Shaping an antibody Fv against a Tox-REase-3 domain-containing protein

The starting design is an antibody Fv that sits against a mostly helical surface of a Tox-REase-3 domain-containing protein from Gammaproteobacteria, using its light-chain loops and heavy-chain CDR-H3. Every structure and outcome described here is predicted, and none comes from measurement.

Target sequence: MPKSGKEHGEVGKQYEVDVREKTGGQSEIIDDKEIDSVTDEALIQAKDSNSAIYKPQNFLNKKTRNQIKNTIKMAAERNKHAEFWFKKEPHPDILQYIEEKGGKVIVWSKE

Starting design: VH: EVKLVESGGDLVKPGGSLKLSCAASGFTFSSYYMSWVRQTPDKRLEWVATINDKGDSTYYPDSVKGRFTISRDNAKNTLYLQIDSLKSEDTAIYFCARSRTGLFFDYWGQGTSVTVSS VL: DIVMTQSPATLSVTPGDRVSLSCRASQTIYAFLHWYQQKSHESPRLLIKFEDTLQSGIPSRFSGSGSGSDFTLSINSVEPEDVGVYYCQNRENNRLTFGGGTKLEIK

Here is the predicted structure of the unmutated complex.
Amino acid sequence: MPKSGKEHGEVGKQYEVDVREKTGGQSEIIDDKEIDSVTDEALIQAKDSNSAIYKPQNFLNKKTRNQIKNTIKMAAERNKHAEFWFKKEPHPDILQYIEEKGGKVIVWSKE
Amino acid sequence: EVKLVESGGDLVKPGGSLKLSCAASGFTFSSYYMSWVRQTPDKRLEWVATINDKGDSTYYPDSVKGRFTISRDNAKNTLYLQIDSLKSEDTAIYFCARSRTGLFFDYWGQGTSVTVSS
Amino acid sequence: DIVMTQSPATLSVTPGDRVSLSCRASQTIYAFLHWYQQKSHESPRLLIKFEDTLQSGIPSRFSGSGSGSDFTLSINSVEPEDVGVYYCQNRENNRLTFGGGTKLEIK
């Protein structure tokens, strides 16, 4: 049974909205952590960040690393994929980090 | 099975030149970055060169820049290292190493020994 | 360039001991820290990538952890086959650096 994220949780980032529309999922809060789109097959986090392109070390700070690892763990517990969607192709180091931790990287933009 | 086999190590005099080779098999060579890492007599590891999968980008530490040239022949599955203006500090075992993007090395060869001595 | 400092230089242990090997980076490098093992007369072997991810085929007694610039390789029950030298490694700005190594030996 999908649960819609609160409308207040959708304010802020248009890319998250675009990814939810594309994937057909719902925003959910799991264990006090927001998942940007939950579908039957995946837990999805949407990223629109210049540091993911130009400053991979800054992108992979403690908060982001924990979000990536927690999303992957929660997805595995639910027999789903953990997907990380980027509006623009991220730095190769980010790609390799996510893949080696067990996540999938998707590059997609509405345009 | 992944195999990396280095060759071309020798005893050489300071100021000389040497070309090392690394024959690769058991994987799609043209899809991987390749590197040379040397181990000096004190057992320290020092990275000395990286080349991307296409061979159109190369990277070196300042300590060898201008003297070392990494290259690859994807048709022959072979990696090369040209070492010019050899110094006693270049004495080491030279390893060929594989990586997907140059971040870390998931396979290493057995090494070839270079000794620079007058 | 980033300097990677490993300690101790040599660690003598008894089989079954839990051990920890330290690697410190001269600046914050976050998850871009990898570990290798080199046994006598062998080439290095990748153990851990990205701070805490075990390479395929590596025994689960090995683990990694860290806090941005201070990293630890742990072996929860040392076996005689673990004798060797352990190196940490970082790559930043297309430049790679290794720590000086920690030699693990059995008493």

Residues are numbered sequentially along each chain, not by an antibody scheme. Heavy-chain Thr101 hydrogen-bonds to target Gln96, while heavy-chain Leu103 and Phe104 together cover target Asp93, Gln96 and Glu100. Light-chain Tyr30, Ala31 and Phe32 lie across a patch that includes target Gln57, Leu60, Arg65 and Tyr97, and light-chain Phe50 rests on target Gln96, Tyr97 and Glu100. Salt bridges join light-chain Lys49 to target Glu100, light-chain Asp52 to target Lys69 and Lys101, and light-chain Arg91 to target Asp93. Each design is built from, and compared with, the best one so far, called the parent sequence.

What does heavy-chain L103Y + light-chain D52I do? The pair is predicted to be strongly deleterious. It puts a larger ring where leucine meets target Asp93 and Gln96, and removes the charge that pairs with target Lys69 and Lys101. Either could be costly, but the design cannot be placed reliably on the target, and the two effects cannot be separated.

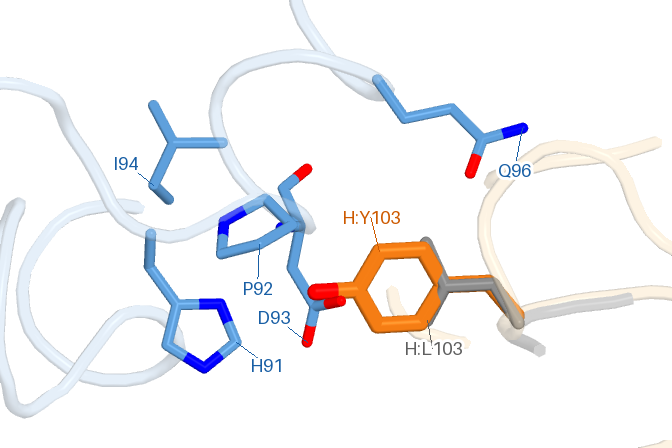
Heavy-chain L103Y is laid onto the parent's pose near target Asp93 and Gln96, with the old side chain gray, the new one orange and target residues blue. The close-ups each come from a single predicted structure, whose polar contacts are dashed; the text counts only contacts that most of the models share.

How does light-chain E51G fare? It is expected to hurt. The glutamate only grazes target Arg65, and glycine makes no lasting contact. However, light-chain Ala31 also leaves target Tyr97, and light-chain Phe50 loses its backbone hydrogen bond to target Lys101. Glycine's flexibility may unsettle the loop that positions these neighbours.

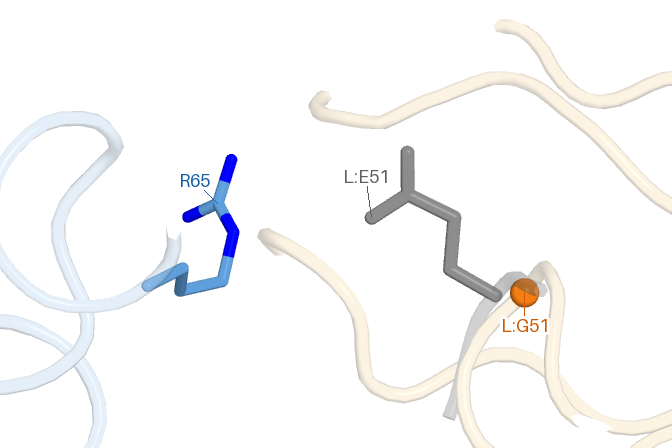
Light-chain E51G is shown beside target Arg65.

What about light-chain E51W? The prediction is strongly deleterious. The antibody adopts a different pose, with the tryptophan just brushing target Lys73. Since both glycine and tryptophan do worse, glutamate may support the original arrangement despite making little direct contact.

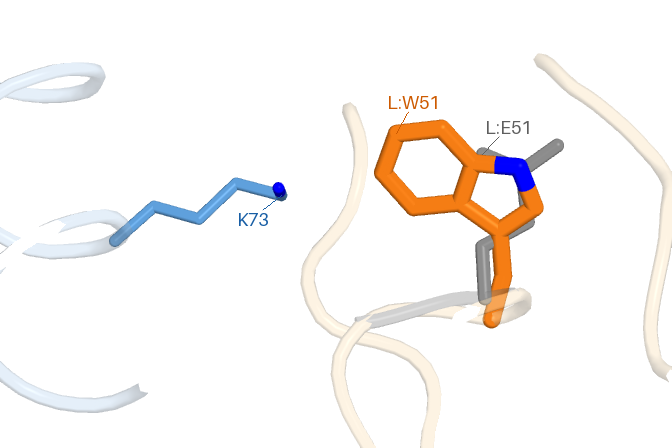
Light-chain E51W is shown near target Lys73, with the old binder laid onto the new pose.

Does light-chain E92L change the outlook? It is predicted to be neutral. Leucine lies against target Gln57 as glutamate does, suggesting that the charge matters little here. Elsewhere, heavy-chain Thr101 gains contact with target Pro92 while light-chain Ala31 loses target Tyr97. The replacement is not kept.

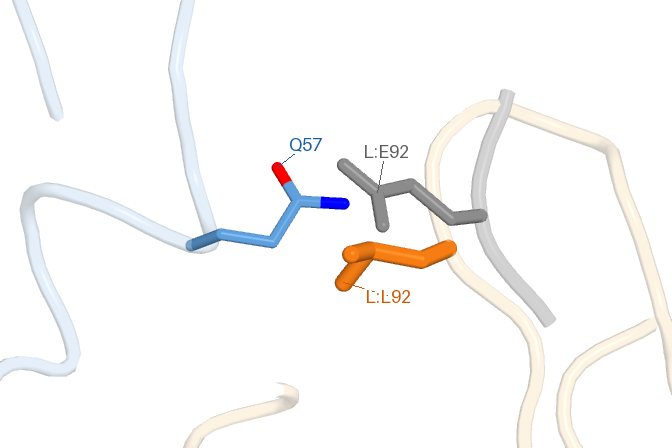
Light-chain E92L is shown with target Gln57.

What follows from light-chain F50Q? It is expected to hurt badly. Glutamine still touches target Tyr97 and Glu100 and keeps the backbone hydrogen bond to target Lys101, but contact with target Gln96 is gone. A flexible polar side chain is probably a poor substitute for a broad nonpolar ring lying along this helix.

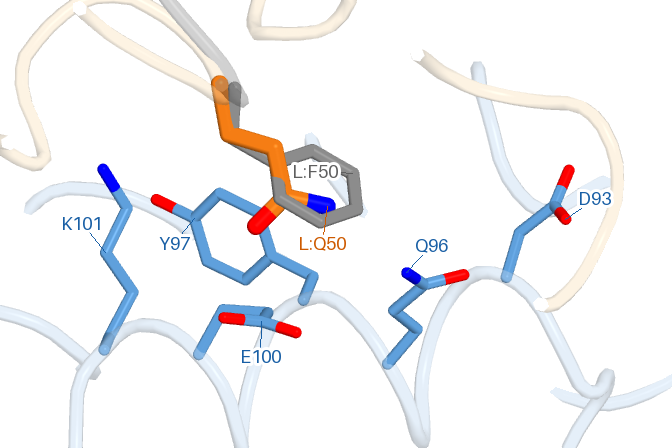
Light-chain F50Q is shown among target Gln96, Tyr97, Glu100 and Lys101.

What is the effect of light-chain Y30E? This replacement is predicted to be beneficial. Tyrosine rests against target Gln57, Asn61 and Arg65, whereas glutamate forms a salt bridge with that arginine. Matching the positive charge appears to be worth more than the ring's wider coverage. This design becomes the parent sequence.

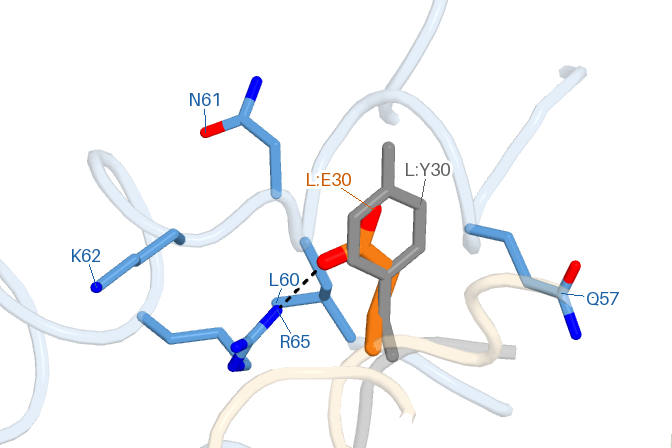
Light-chain Y30E is shown with target Gln57, Asn61 and Arg65.

How does light-chain T53D compare? It is expected to hurt. Threonine hydrogen-bonds to target Lys101. Aspartate still touches that lysine, but it loses the bond and brings a negative charge close to target Glu100. Repulsion is a likely cause, a reminder to check what else surrounds a lysine before pairing it with an acid.

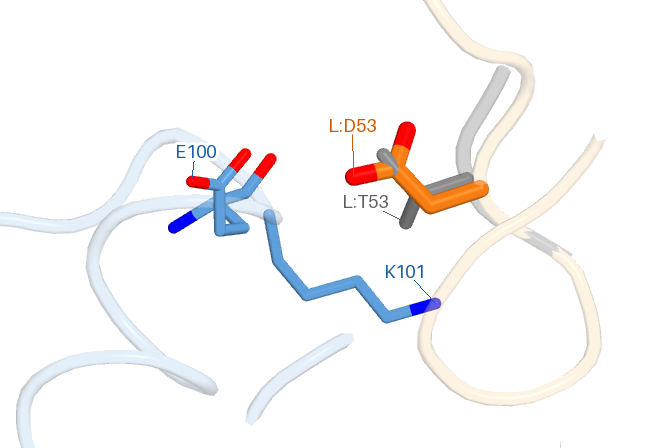
Light-chain T53D is shown beside target Glu100 and Lys101.

What happens with heavy-chain L103F + light-chain R91H? Together they are predicted to be strongly deleterious, and no dependable pose emerges. In the parent sequence both positions meet target Asp93, the leucine by packing and the arginine through a salt bridge. Histidine is shorter and mostly uncharged, so it probably cannot maintain that bridge, and phenylalanine may crowd the site. Neither is tested alone.

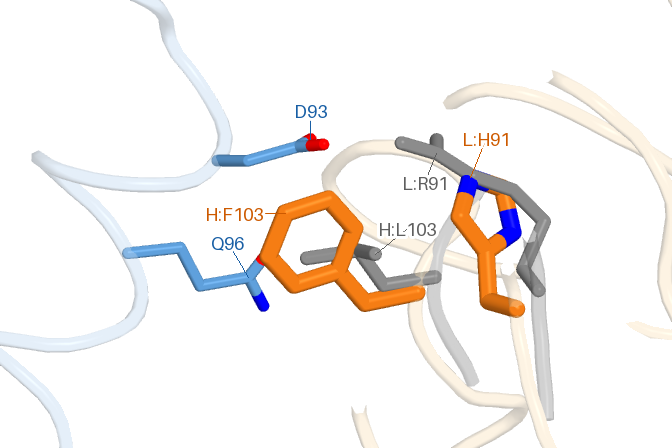
Heavy-chain L103F + light-chain R91H is laid onto the parent's pose beside target Asp93 and Gln96.

Where does heavy-chain R100V lead? The predicted effect is deleterious. Arginine only skims target Gln96, yet with valine the pose shifts and the new side chain meets target Ala76. Heavy-chain Thr101 loses its hydrogen bond to target Gln96, and heavy-chain Phe104 loses its packing there. The arginine may therefore help keep CDR-H3 aligned with this acidic stretch of the target.

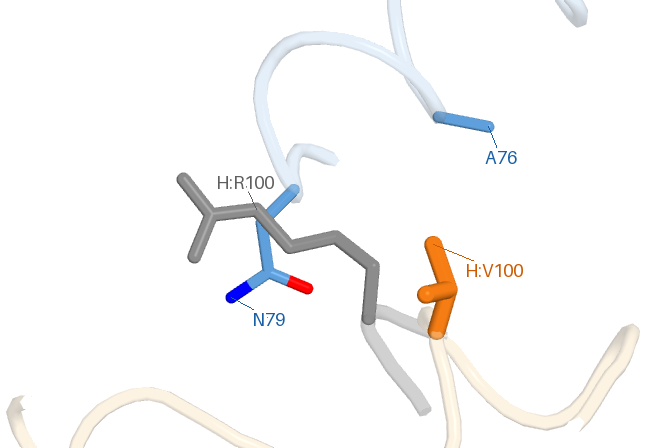
Heavy-chain R100V is shown near target Ala76 and Asn79, with the old binder laid onto the new pose.

What does heavy-chain F105H + light-chain A31P bring? The pair is expected to help. In the parent sequence the alanine scarcely reaches target Arg65 and Tyr97, while proline settles against both and against target Leu60. Light-chain Thr28 and Glu30 gain backbone hydrogen bonds to target Gln57, and that glutamate now also packs against target Arg65. Proline's rigid ring may hold CDR-L1 in a shape that fits. Heavy-chain position 105 has no stable target contact before or after, though an indirect contribution remains possible. Both replacements enter the parent sequence.

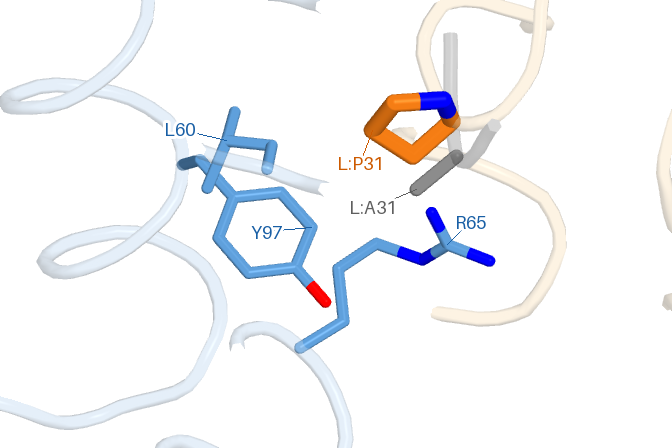
Light-chain A31P is shown with target Leu60, Arg65 and Tyr97.

And light-chain P31M? It is predicted to be strongly deleterious. Methionine keeps only a glancing contact with target Arg65, giving up target Leu60 and Tyr97. Target Gln57 also loses its hydrogen bonds with light-chain Thr28 and Glu30 and its packing with light-chain Phe32. This spread of losses suggests that a compact, rigid residue here organizes the surrounding loop.

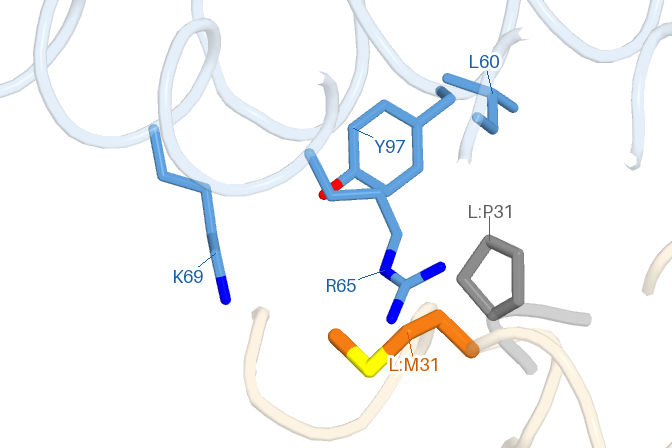
Light-chain P31M is shown among target Leu60, Arg65, Lys69 and Tyr97.

How does light-chain N93G + L96I turn out? The prediction is neutral. Neither CDR-L3 position engages the target consistently, with the old residues or the new, which fits the lack of change. The parent sequence stays as it is.

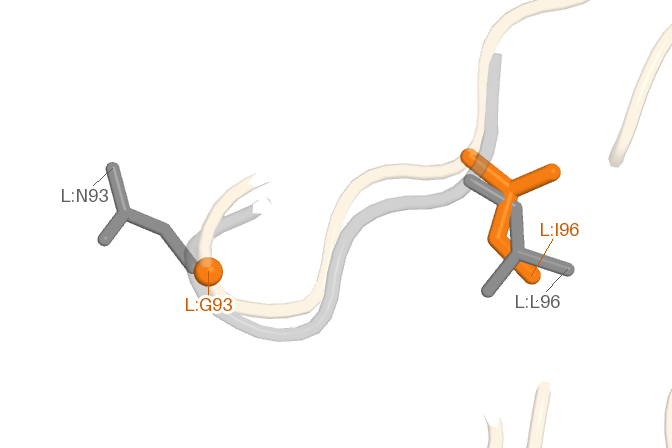
Light-chain N93G + L96I is shown with no target residue close enough to draw.

What comes of light-chain E30R + F32Y? This design is expected to hurt greatly, and its placement on the target is uncertain. Arginine replaces the acidic partner of target Arg65 with a like charge. Tyrosine adds a hydroxyl to a ring that fits against target Gln57, Leu60 and Asp93. Repulsion and crowding are both plausible, and their shares are unknown.

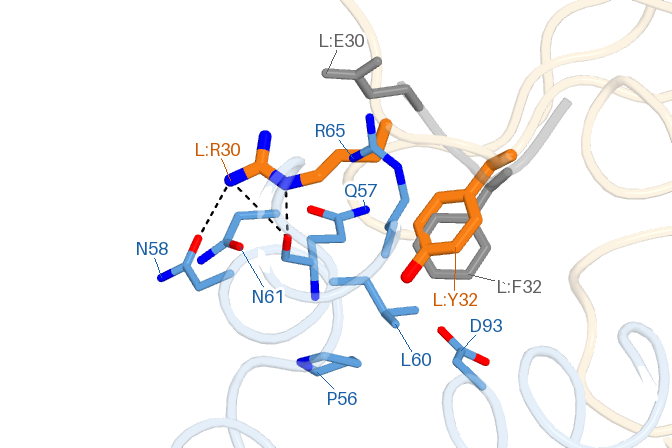
Light-chain E30R + F32Y is shown with target Gln57, Leu60, Arg65 and Asp93.

What does light-chain F50Y do? It is predicted to be strongly deleterious. Tyrosine stays against target Tyr97 and Glu100 and gains a hydrogen bond to the backbone of target Tyr97. However, the backbone bond to target Lys101 disappears, and both this ring and heavy-chain Leu103 come away from target Gln96. As with glutamine, a more polar residue here seems to disturb the fit around Gln96, and the new bond does not compensate.

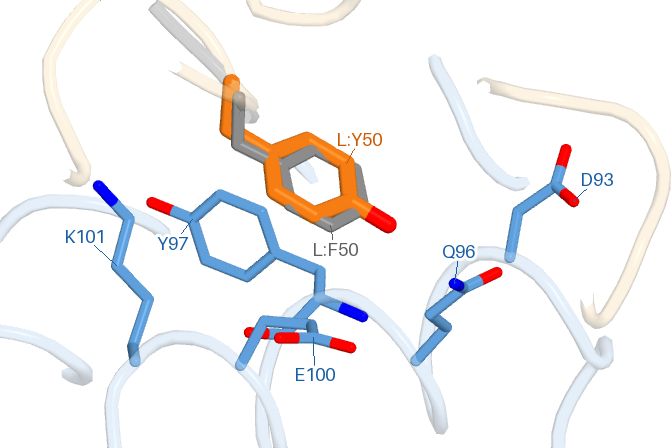
Light-chain F50Y is shown among target Gln96, Tyr97, Glu100 and Lys101.

How does heavy-chain R100I + F104M fare together with light-chain E30K + P31L? The combination is expected to hurt severely. On the heavy-chain side, isoleucine packs against target Gln96, but methionine loses the ring's contacts with target Gln96 and Glu100, and Thr101 loses its hydrogen bond. On the light-chain side, lysine touches target Gln57 without bridging to target Arg65, and leucine trades proline's packing for a backbone hydrogen bond to that arginine. Light-chain Thr28 and Phe32 let go of target Gln57. Target Arg65 does gain packing from light-chain Phe32 and a salt bridge from light-chain Glu51, apparently too little to offset the losses. No single replacement can be blamed.

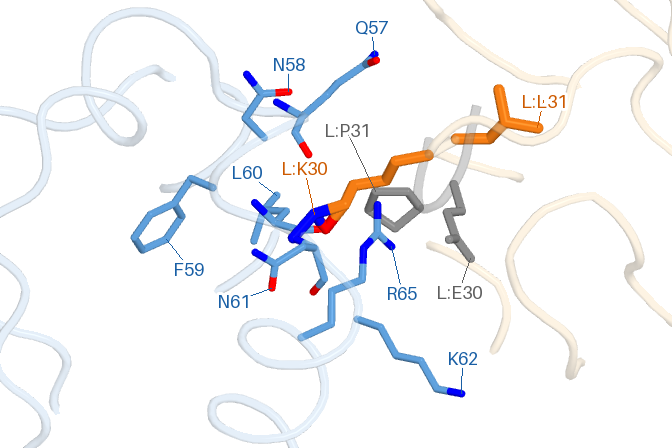
Light-chain E30K + P31L is shown with target Gln57, Leu60 and Arg65.

What results from light-chain E30D + K49I + E92N + L96I? The set is predicted to be beneficial and is carried forward. Aspartate preserves the glutamate's backbone hydrogen bond to target Gln57 and its packing and salt bridge with target Arg65. Light-chain Ile49, in the framework, still lies against target Glu100 but gives up the salt bridge. Light-chain Asn92 drops a faint contact with target Gln57, and light-chain Ile96 makes no lasting contact. These changes do not explain the gain, and no replacement is isolated.

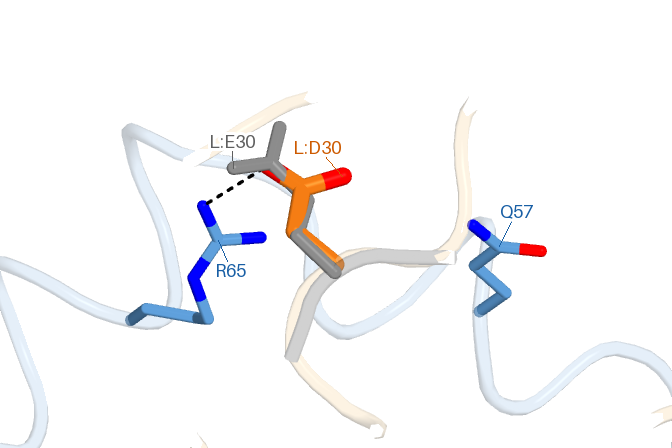
Light-chain E30D is shown beside target Gln57 and Arg65.

This design is the best overall and is predicted to be far better than the start. It carries heavy-chain F105H and light-chain Y30D + A31P + K49I + E92N + L96I. Its interface is modelled with confidence and includes salt bridges from heavy-chain Arg100 to target Glu99 and Glu100.

Final design: VH: EVKLVESGGDLVKPGGSLKLSCAASGFTFSSYYMSWVRQTPDKRLEWVATINDKGDSTYYPDSVKGRFTISRDNAKNTLYLQIDSLKSEDTAIYFCARSRTGLFHDYWGQGTSVTVSS VL: DIVMTQSPATLSVTPGDRVSLSCRASQTIDPFLHWYQQKSHESPRLLIIFEDTLQSGIPSRFSGSGSGSDFTLSINSVEPEDVGVYYCQNRNNNRITFGGGTKLEIK

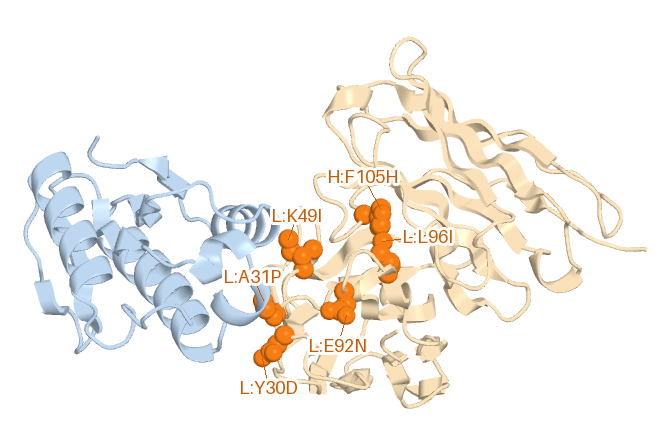
The whole final complex is shown with the target pale blue, the binder pale orange and the side chains that differ from the start as orange spheres.

Against this target, the predictions favor an acidic residue at light-chain position 30 to pair with target Arg65, followed by a proline against target Leu60, Arg65 and Tyr97. In that arrangement CDR-L1 makes backbone hydrogen bonds to target Gln57, with light-chain Phe32 packed alongside. Along the helix bearing target Gln96, Tyr97 and Glu100, they favor phenylalanine at light-chain position 50, together with heavy-chain Arg100 for charge, Thr101 for hydrogen bonding, and Leu103 and Phe104 for nonpolar packing. The favored designs also keep light-chain Asp52 facing target Lys69 and Lys101 and light-chain Arg91 facing target Asp93, although these pairings, like light-chain Phe32 and the heavy-chain packing residues, are changed only in combination.

The predictions argue against glutamine or tyrosine at light-chain position 50, a long flexible side chain at light-chain position 31, glycine or tryptophan in place of light-chain Glu51, and an acid in place of light-chain Thr53 beside target Glu100. With less certainty, because other replacements accompany them, they also disfavor a positive charge at light-chain position 30 and an aromatic ring at heavy-chain position 103.